Client: The target is the bacterial large ribosomal subunit protein uL23.

Target sequence: MNKFDVIIKPLVTEKSMAEMENNKYTFQVAKNATKPEIKSAVEEIFNVKVEKVTTMNVRGKKKRQGATFGFTPSWKKAIVKLKEGSNTIEFFDSIQ

Starting nanobody, numbered sequentially along the chain: EVQLVESGGGVVQPGRSLRLSCAASGFRFSISLMHWVRQAPGKGLEWIGNIWFSGLTEYNPSLKSLVTISRDDSTNTLYLQMNSLRAEDTAIYYCARSSPFAFSESHPLDGIDSWGKGTLVTVSS

Predicted starting complex, target first:
Amino acid sequence: MNKFDVIIKPLVTEKSMAEMENNKYTFQVAKNATKPEIKSAVEEIFNVKVEKVTTMNVRGKKKRQGATFGFTPSWKKAIVKLKEGSNTIEFFDSIQ
Amino acid sequence: EVQLVESGGGVVQPGRSLRLSCAASGFRFSISLMHWVRQAPGKGLEWIGNIWFSGLTEYNPSLKSLVTISRDDSTNTLYLQMNSLRAEDTAIYYCARSSPFAFSESHPLDGIDSWGKGTLVTVSS
């Protein structure tokens, strides 16, 4: 599986932003992604060293669709803890 | 050091299509969150949409049917395809980069940390 098929986007909430101080980064990942795949993808994409991956499935949200409503698809969330001494995720390193 | 250079603007007739390009340098484009933003004469900034490093796109709902954002990580180039152009689409179009950890759907411009100089698109008559 391509690394960009595994890691879809970072998740930004008040809680996930606070966790970045603890070297933890939260992502939406492919539903079928495994912890080793997530670790490898994050390490390759961001040039970092991963200590631990925690995954959880997240239920889709209710959404009105015409006269009824449905649910958005469920998705998988991953919390990735970086090893102490690792580079940070480089999104911020490209800013002057 | 960060440079975003838009091209492809010009005068175009209503009903036509136009593809804008943005050449990026000075950062790791392949892991970036990139945006297109426009500003019509005398108006505020209007967010068009973004594209995540995974290729996932998100659009301003009012423009969703008219635009397509794509990226080519091998050439560090961001694209905006616009179809069925109207006079109201006359604007300066900006390429922009944001911090993906600062992005908010309710305030999509707040995370932008780098801007291109813009390219003018004039939809004539």

Consultant: All structures and binding outcomes here are predictions, with no measurements behind them.

Client: The first step is F53K. The binder's Phe53, in CDR2, rests against the target's Phe4, Ile7, Ile8, Lys9, Pro10 and Phe91. With only this substitution, would binding stay the same?

Consultant: No, it is predicted to decrease, and the variant has no reliable placement on the target. Lysine probably suits this largely nonpolar patch poorly.

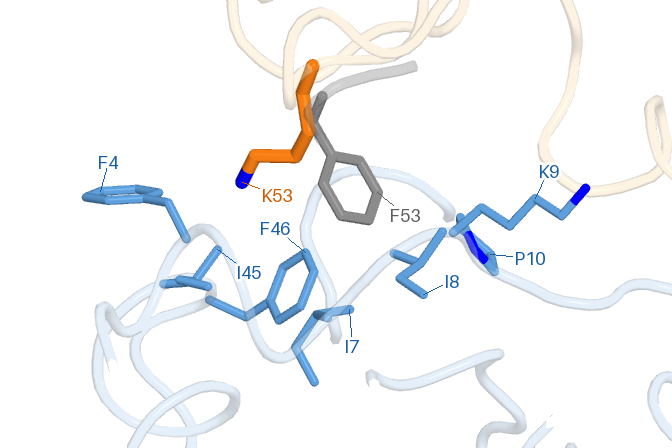
F53K, old side chain gray and new orange, with target residues in blue, including Phe4, Ile7 and Pro10. These views use one predicted model apiece and draw its polar contacts as dashes; the text follows the consensus of the predictions, so the two can differ.

Client: In CDR1, the binder's Ile31 lies against the target's Phe91. How does I31K stack up against the starting design?

Consultant: Behind it in predicted binding, with no dependable pose. A charged side chain is likely a poor replacement for a hydrocarbon on this greasy surface.

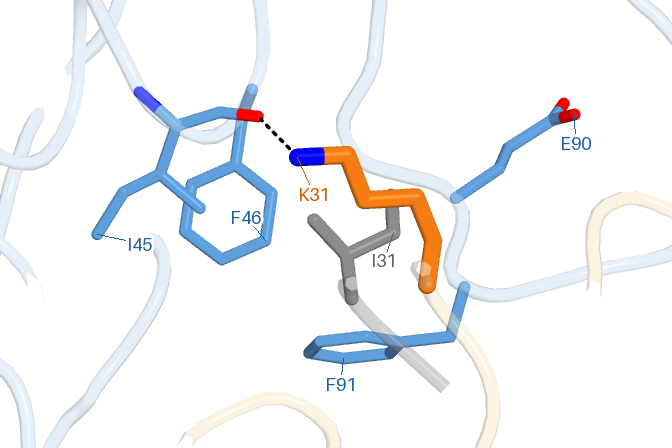
I31K beside target Ile45, Phe46, Glu90 and Phe91.

Client: I'm considering ordering F53A/L56E, which changes that same phenylalanine and the binder's Leu56, a CDR2 contact for the target's Ile8 and Lys9. Better or worse?

Consultant: Worse; modelled binding drops and the placement is uncertain. Alanine removes the ring and glutamate replaces a nonpolar contact with a charge, so either could be responsible.

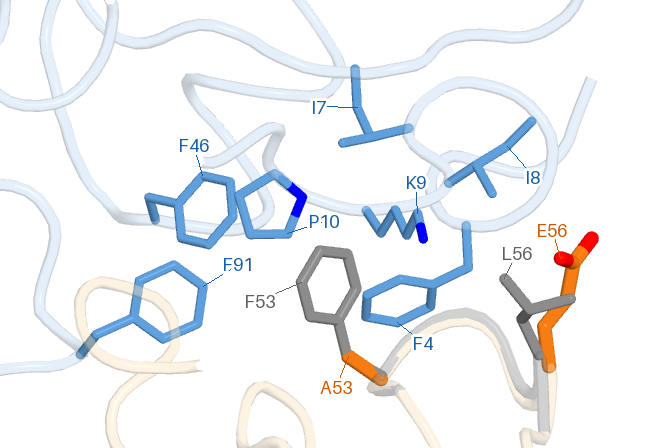
F53A/L56E laid onto the earlier pose, near target Phe4, Ile8, Lys9 and Pro10.

Client: Is binding gained or reduced with F53I, which keeps a hydrophobic residue facing the target's Phe4, Ile7 and Pro10?

Consultant: Reduced, in the prediction, and no clear pose emerges. Hydrophobicity alone seems insufficient: a smaller, branched side chain probably cannot cover what the flat ring does.

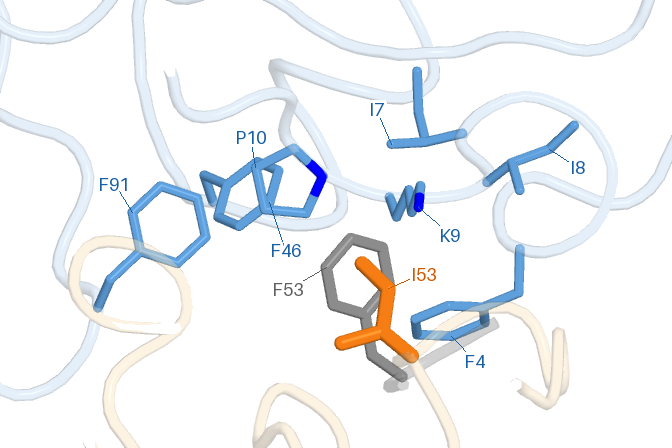
F53I among target residues including Phe4, Ile7, Pro10 and Phe91.

Client: In CDR1, Arg28 hydrogen-bonds to the backbone of target Ile45, while Ile31 meets target Phe91. Would binding remain the same with R28K/I31L?

Consultant: Yes, it is expected to stay about the same. Lys28 has no lasting contact, and Leu31 leans on target Phe4. The hydrogen bond may be dispensable, or its loss offset. The starting sequence remains the best design so far.

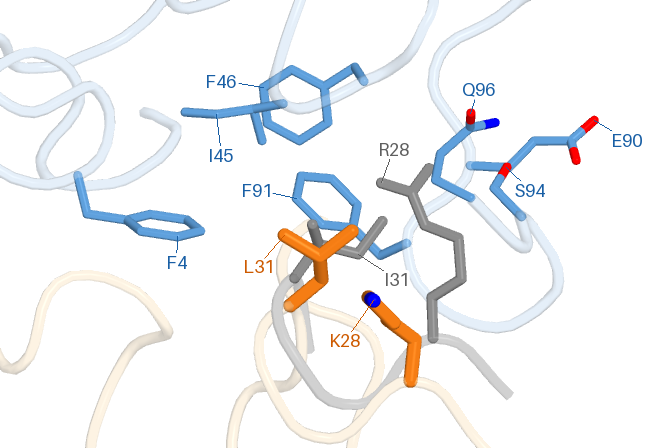
R28K/I31L with target residues including Phe4, Ile45 and Phe91.

Client: In CDR2, Trp52 covers the target's Lys9 and Pro10, and Ser54 touches target Ile8 and hydrogen-bonds to its backbone. How does W52V/S54Y compare?

Consultant: It falls behind in computed binding, with no trustworthy pose. Valine offers much less surface than tryptophan, and tyrosine may be too long to reproduce serine's hydrogen bond. Their effects can't be separated.

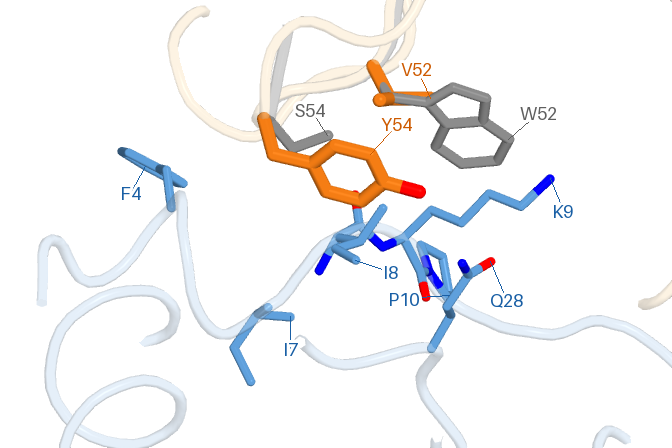
W52V/S54Y laid onto the earlier pose, near target Ile8, Lys9 and Pro10.

Client: Ser30 in CDR1 only grazes target Phe4, and Ser99 in CDR3 sits against target Phe92. If I order S30V/S99D, should I expect better or worse binding?

Consultant: Better; predicted binding improves, making this the best design so far. Val30 now nestles against Phe4, and Asp99 still meets Phe92. The added nonpolar contact is a plausible cause, though neither substitution is tested alone.

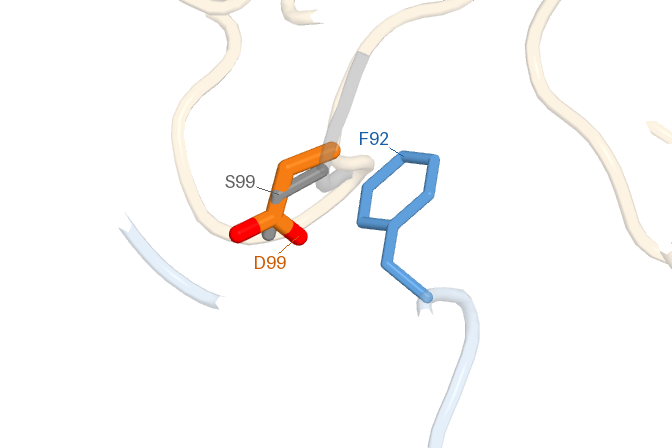
S99D next to target Phe92.

Client: From that design, is binding gained or reduced with L56Y/D99S? The binder's Leu56 touches target Ile8 and Lys9, and its Asp99 touches target Phe92.

Consultant: Reduced, by prediction. The variant can't be placed with confidence, so its contacts don't reveal whether the tyrosine or the return to serine is responsible.

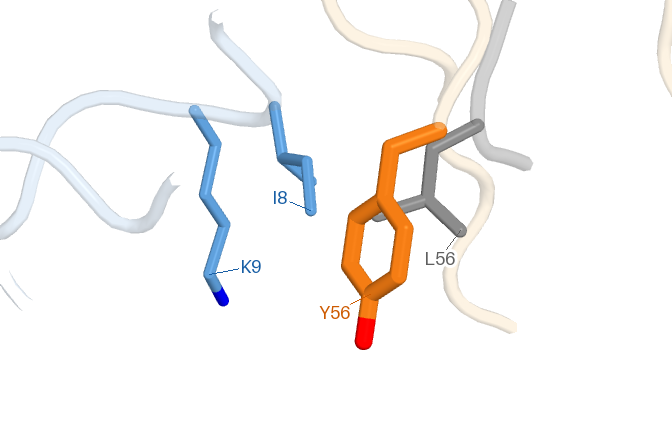
L56Y beside target Ile8 and Lys9.

Client: If L56Y were the only difference, at that same contact with target Ile8 and Lys9, would binding hold steady?

Consultant: No, it is predicted to decrease, again without a settled pose. Tyrosine alone is therefore unfavorable in this sequence, for reasons the contacts don't explain.

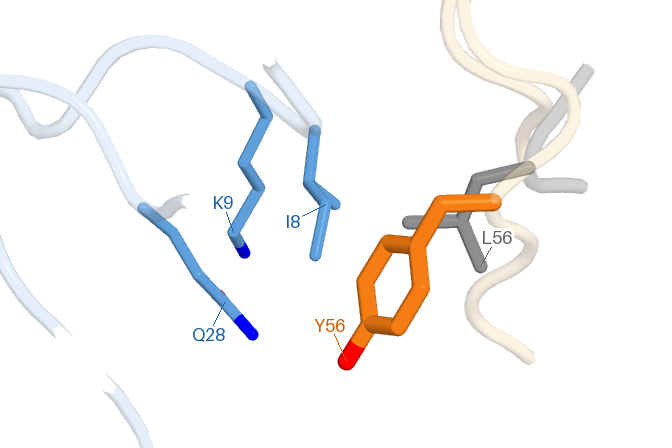
L56Y with target Ile8, Lys9 and Gln28.

Client: The binder's Ser54 bonds to the backbone of target Ile8, and Glu105 in CDR3 brushes target Lys9. Where does S54R/E105Y stand against the best design so far?

Consultant: Far behind in modelled binding, with no reliable placement. Arginine may not fit where serine approaches the backbone. Both substitutions also make the binder more positive near Lys9, which could add to the cost.

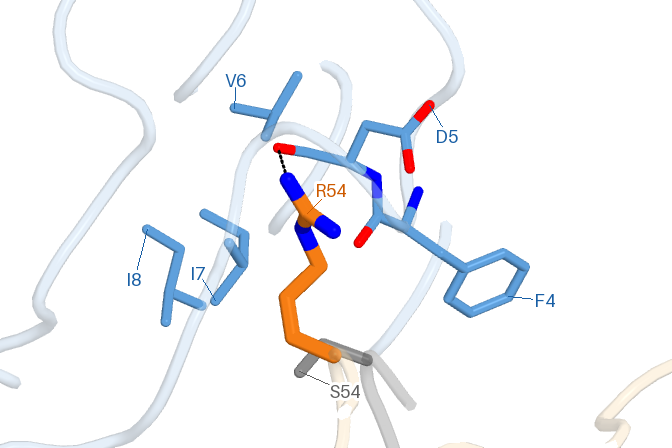
S54R near target Phe4, Asp5, Val6, Ile7 and Ile8.

Client: What about ordering V30L/W52R? The binder's Val30 contacts target Phe4, and its Trp52 contacts target Lys9 and Pro10. Better or worse?

Consultant: Much worse; predicted binding drops sharply and the pose is unresolved. I suspect the loss of the broad ring and a new positive charge beside Lys9, but the larger leucine could contribute.

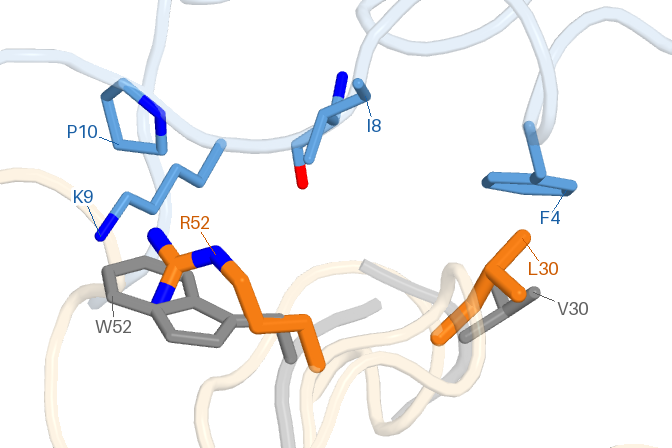
V30L/W52R laid onto the earlier pose, with target Phe4, Ile8, Lys9 and Pro10.

Client: In CDR3, Ser98 skims target Phe92, while Phe101 contacts target Pro10, Met20, Tyr25, Ile89 and Phe91. Is binding gained or reduced with S98V/F101L?

Consultant: Reduced, according to the prediction, with no convincing pose. Leucine may fill that hydrophobic site less completely than phenylalanine, although valine's share is unknown.

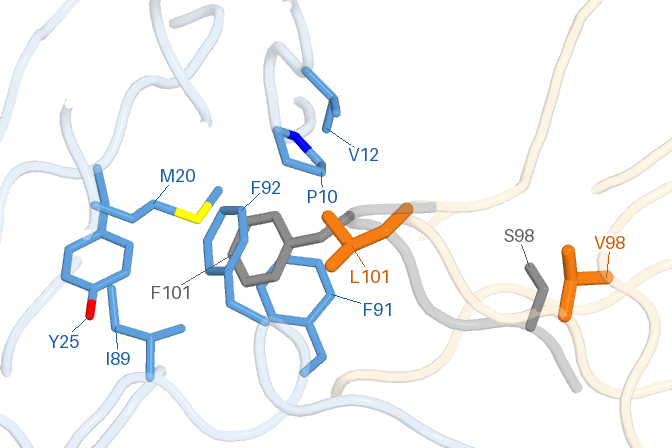
S98V/F101L with target residues including Pro10, Met20, Tyr25 and Phe92.

Client: Would W52L/R97K leave binding unchanged? The binder's Trp52 lies over target Lys9 and Pro10, and Arg97 in CDR3 lies against target Phe92.

Consultant: No, a large decrease is predicted, and the placement becomes uncertain. Each substitution removes a flat group suited to packing. Every variant lacking Trp52 has lost ground, which suggests it matters, though each carries a second substitution.

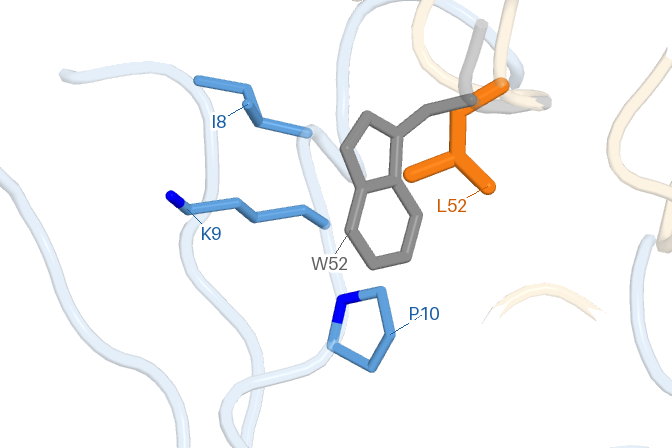
W52L beside target Ile8, Lys9 and Pro10.

Client: The binder's Phe53 now contacts target Phe4, Ile7, Ile8, Pro10 and Phe91, and Asp113 in CDR3 contacts target Phe92. How does F53V/D113L measure up?

Consultant: It trails in predicted binding and lacks a dependable pose. Valine probably covers too little of the patch, like isoleucine before it. The effect of D113L isn't isolated.

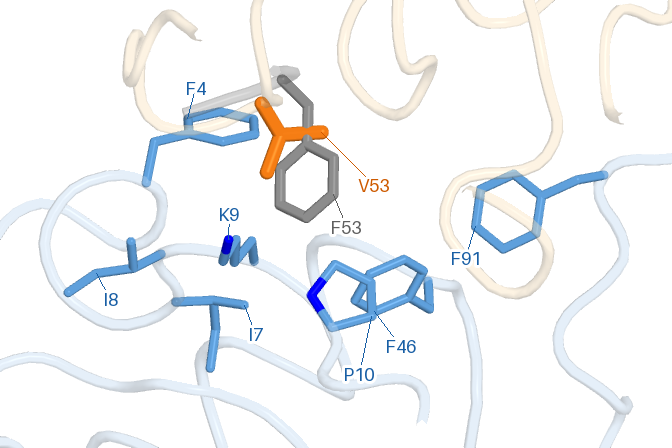
F53V among target residues including Phe4, Ile7, Pro10 and Phe91.

Client: Suppose I order P100L/E105D. In CDR3, Pro100 sits against target Pro10 and Phe91, and Glu105 just reaches target Lys9. Does it bind better or worse?

Consultant: Neither; predicted binding is about the same. Leu100 meets target Phe46 instead, and Asp105 has no stable contact. The binder's Ile31 and Phe53 lose target Phe91, and its Arg97 loses target Phe92. Gains and losses may cancel, and neither substitution is kept.

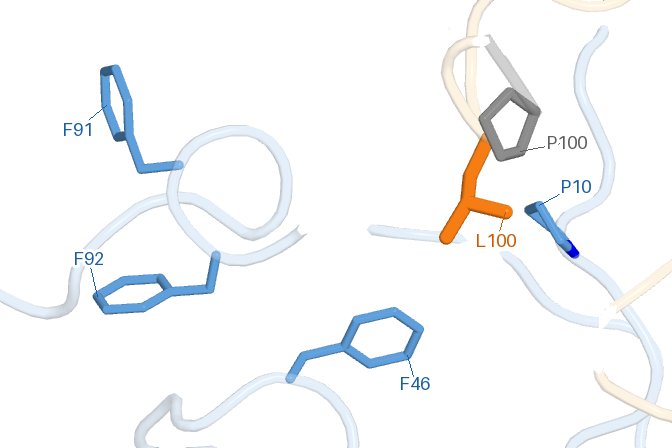
P100L with target Pro10, Phe46, Phe91 and Phe92.

Client: Is binding gained or reduced with L56Y/P100L? That changes the binder's leucine against target Ile8 and Lys9, and its proline against target Pro10 and Phe91.

Consultant: Gained, in the prediction, so both join the best design so far. Tyr56 keeps the leucine's partners, Leu100 reaches target Phe46, and the binder's Phe101 adds target Phe27. Meanwhile Arg28 loses its bond to target Ile45, Ile31 leaves target Phe91, and Phe53 leaves target Ile8.

L56Y alone is unfavorable and P100L is neutral alongside E105D, so the effects appear to depend on context. Perhaps replacing the rigid proline lets the loops settle in a way that accommodates tyrosine.

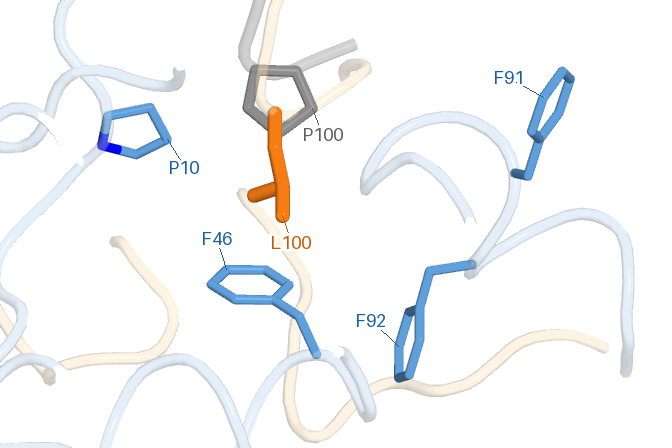
P100L near target Pro10, Phe46, Phe91 and Phe92.

Client: Here the binder's Phe53 touches target Phe4, Ile7, Pro10 and Phe46. If F53I were the only change to this design, would binding stay the same?

Consultant: No, computed binding falls steeply, with no clear pose. Even with somewhat different neighbors, this position seems to need the ring's size and shape.

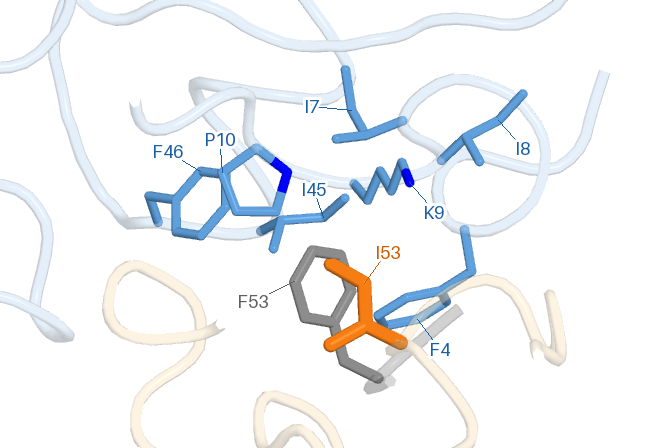
F53I among target residues including Phe4, Ile7, Pro10 and Phe46.

Client: The binder's Asp99 has no consistent target contact at this point. How does D99R stack up against the best design so far?

Consultant: Ahead of it in predicted binding, and it is carried forward. Arg99 lies against target Asp93. The binder's Leu100 now also touches Asp93 and hydrogen-bonds to it through its own backbone, while the backbone of Ile31 bonds to target Gln96. Replacing a negative charge with a positive one probably helps the loop approach Asp93, although no salt bridge is evident.

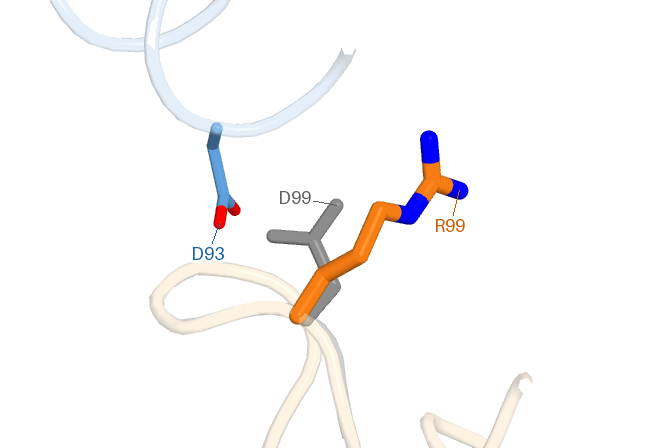
D99R beside target Asp93.

Client: I'm weighing Y56W/L100I. The binder's Tyr56 rests on target Ile8 and Lys9, and Leu100 has those contacts with target Asp93. Better or worse?

Consultant: Far worse in predicted binding, and the pose shifts. Trp56 keeps only Ile8, while Ile100 trades Asp93 for target Pro10, Val12, Phe91, Phe92 and Ile95. The binder's Arg28 and Ile31 move from target Phe92 to Glu90, Arg28 forming a salt bridge, and its Leu33 meets target Phe91. The bond to target Gln96 disappears.

The bulkier ring or isoleucine's branching near the backbone may upset the earlier fit, and the new contacts apparently don't compensate. Neither substitution is kept.

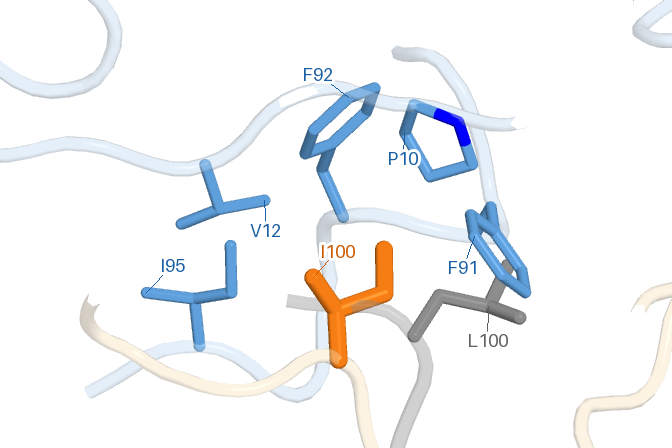
L100I, with the old binder laid onto the new pose, near target Pro10, Val12, Phe91, Phe92 and Ile95.

Client: Which design is best overall?

Consultant: The one carrying S30V/L56Y/S99R/P100L relative to the start. Its predicted binding is far better than the starting design's, though the modelled interface is only moderately confident.

Its sequence: EVQLVESGGGVVQPGRSLRLSCAASGFRFVISLMHWVRQAPGKGLEWIGNIWFSGYTEYNPSLKSLVTISRDDSTNTLYLQMNSLRAEDTAIYYCARSRLFAFSESHPLDGIDSWGKGTLVTVSS

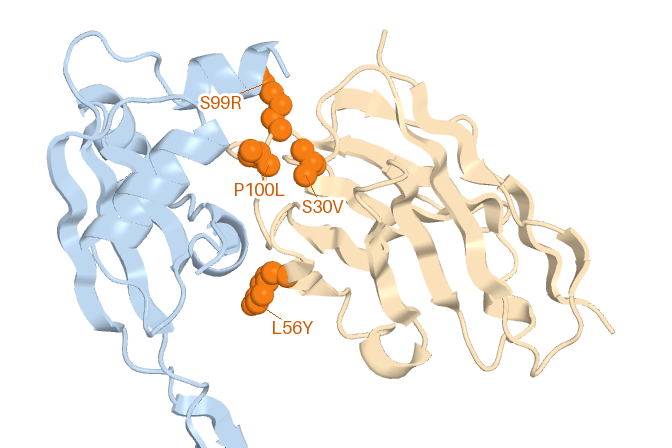
The final complex, target pale blue and binder pale orange, with side chains that differ from the start as orange spheres.

Client: What does this target want from a binder?

Consultant: The predictions favor aromatic side chains over its nonpolar surfaces. The clearest case is the binder's Phe53, against target Phe4, Ile7 and Pro10. Paired substitutions also support keeping Trp52 over target Lys9 and Pro10, and Phe101 in the site lined by target Val12, Met20, Tyr25, Phe27 and Ile89. Aliphatic residues at binder positions 30 and 31 appear to suit target Phe4.

Around that core, they favor complementary polar groups: a small Ser54 bonding to the backbone of target Ile8, Glu58 and Glu105 forming salt bridges with target Lys9, and Arg99 beside target Asp93, which also bonds to the binder's backbone at positions 100 and 101. Tyr56 and Leu100 are favored as a pair.

On the binder, the predictions argue against lysine at 31 or 53, smaller replacements for the core aromatics, and Tyr56 while Pro100 remains. With less certainty about the individual substitutions, they also disfavor bulky residues at 54 and tryptophan at 56 combined with isoleucine at 100.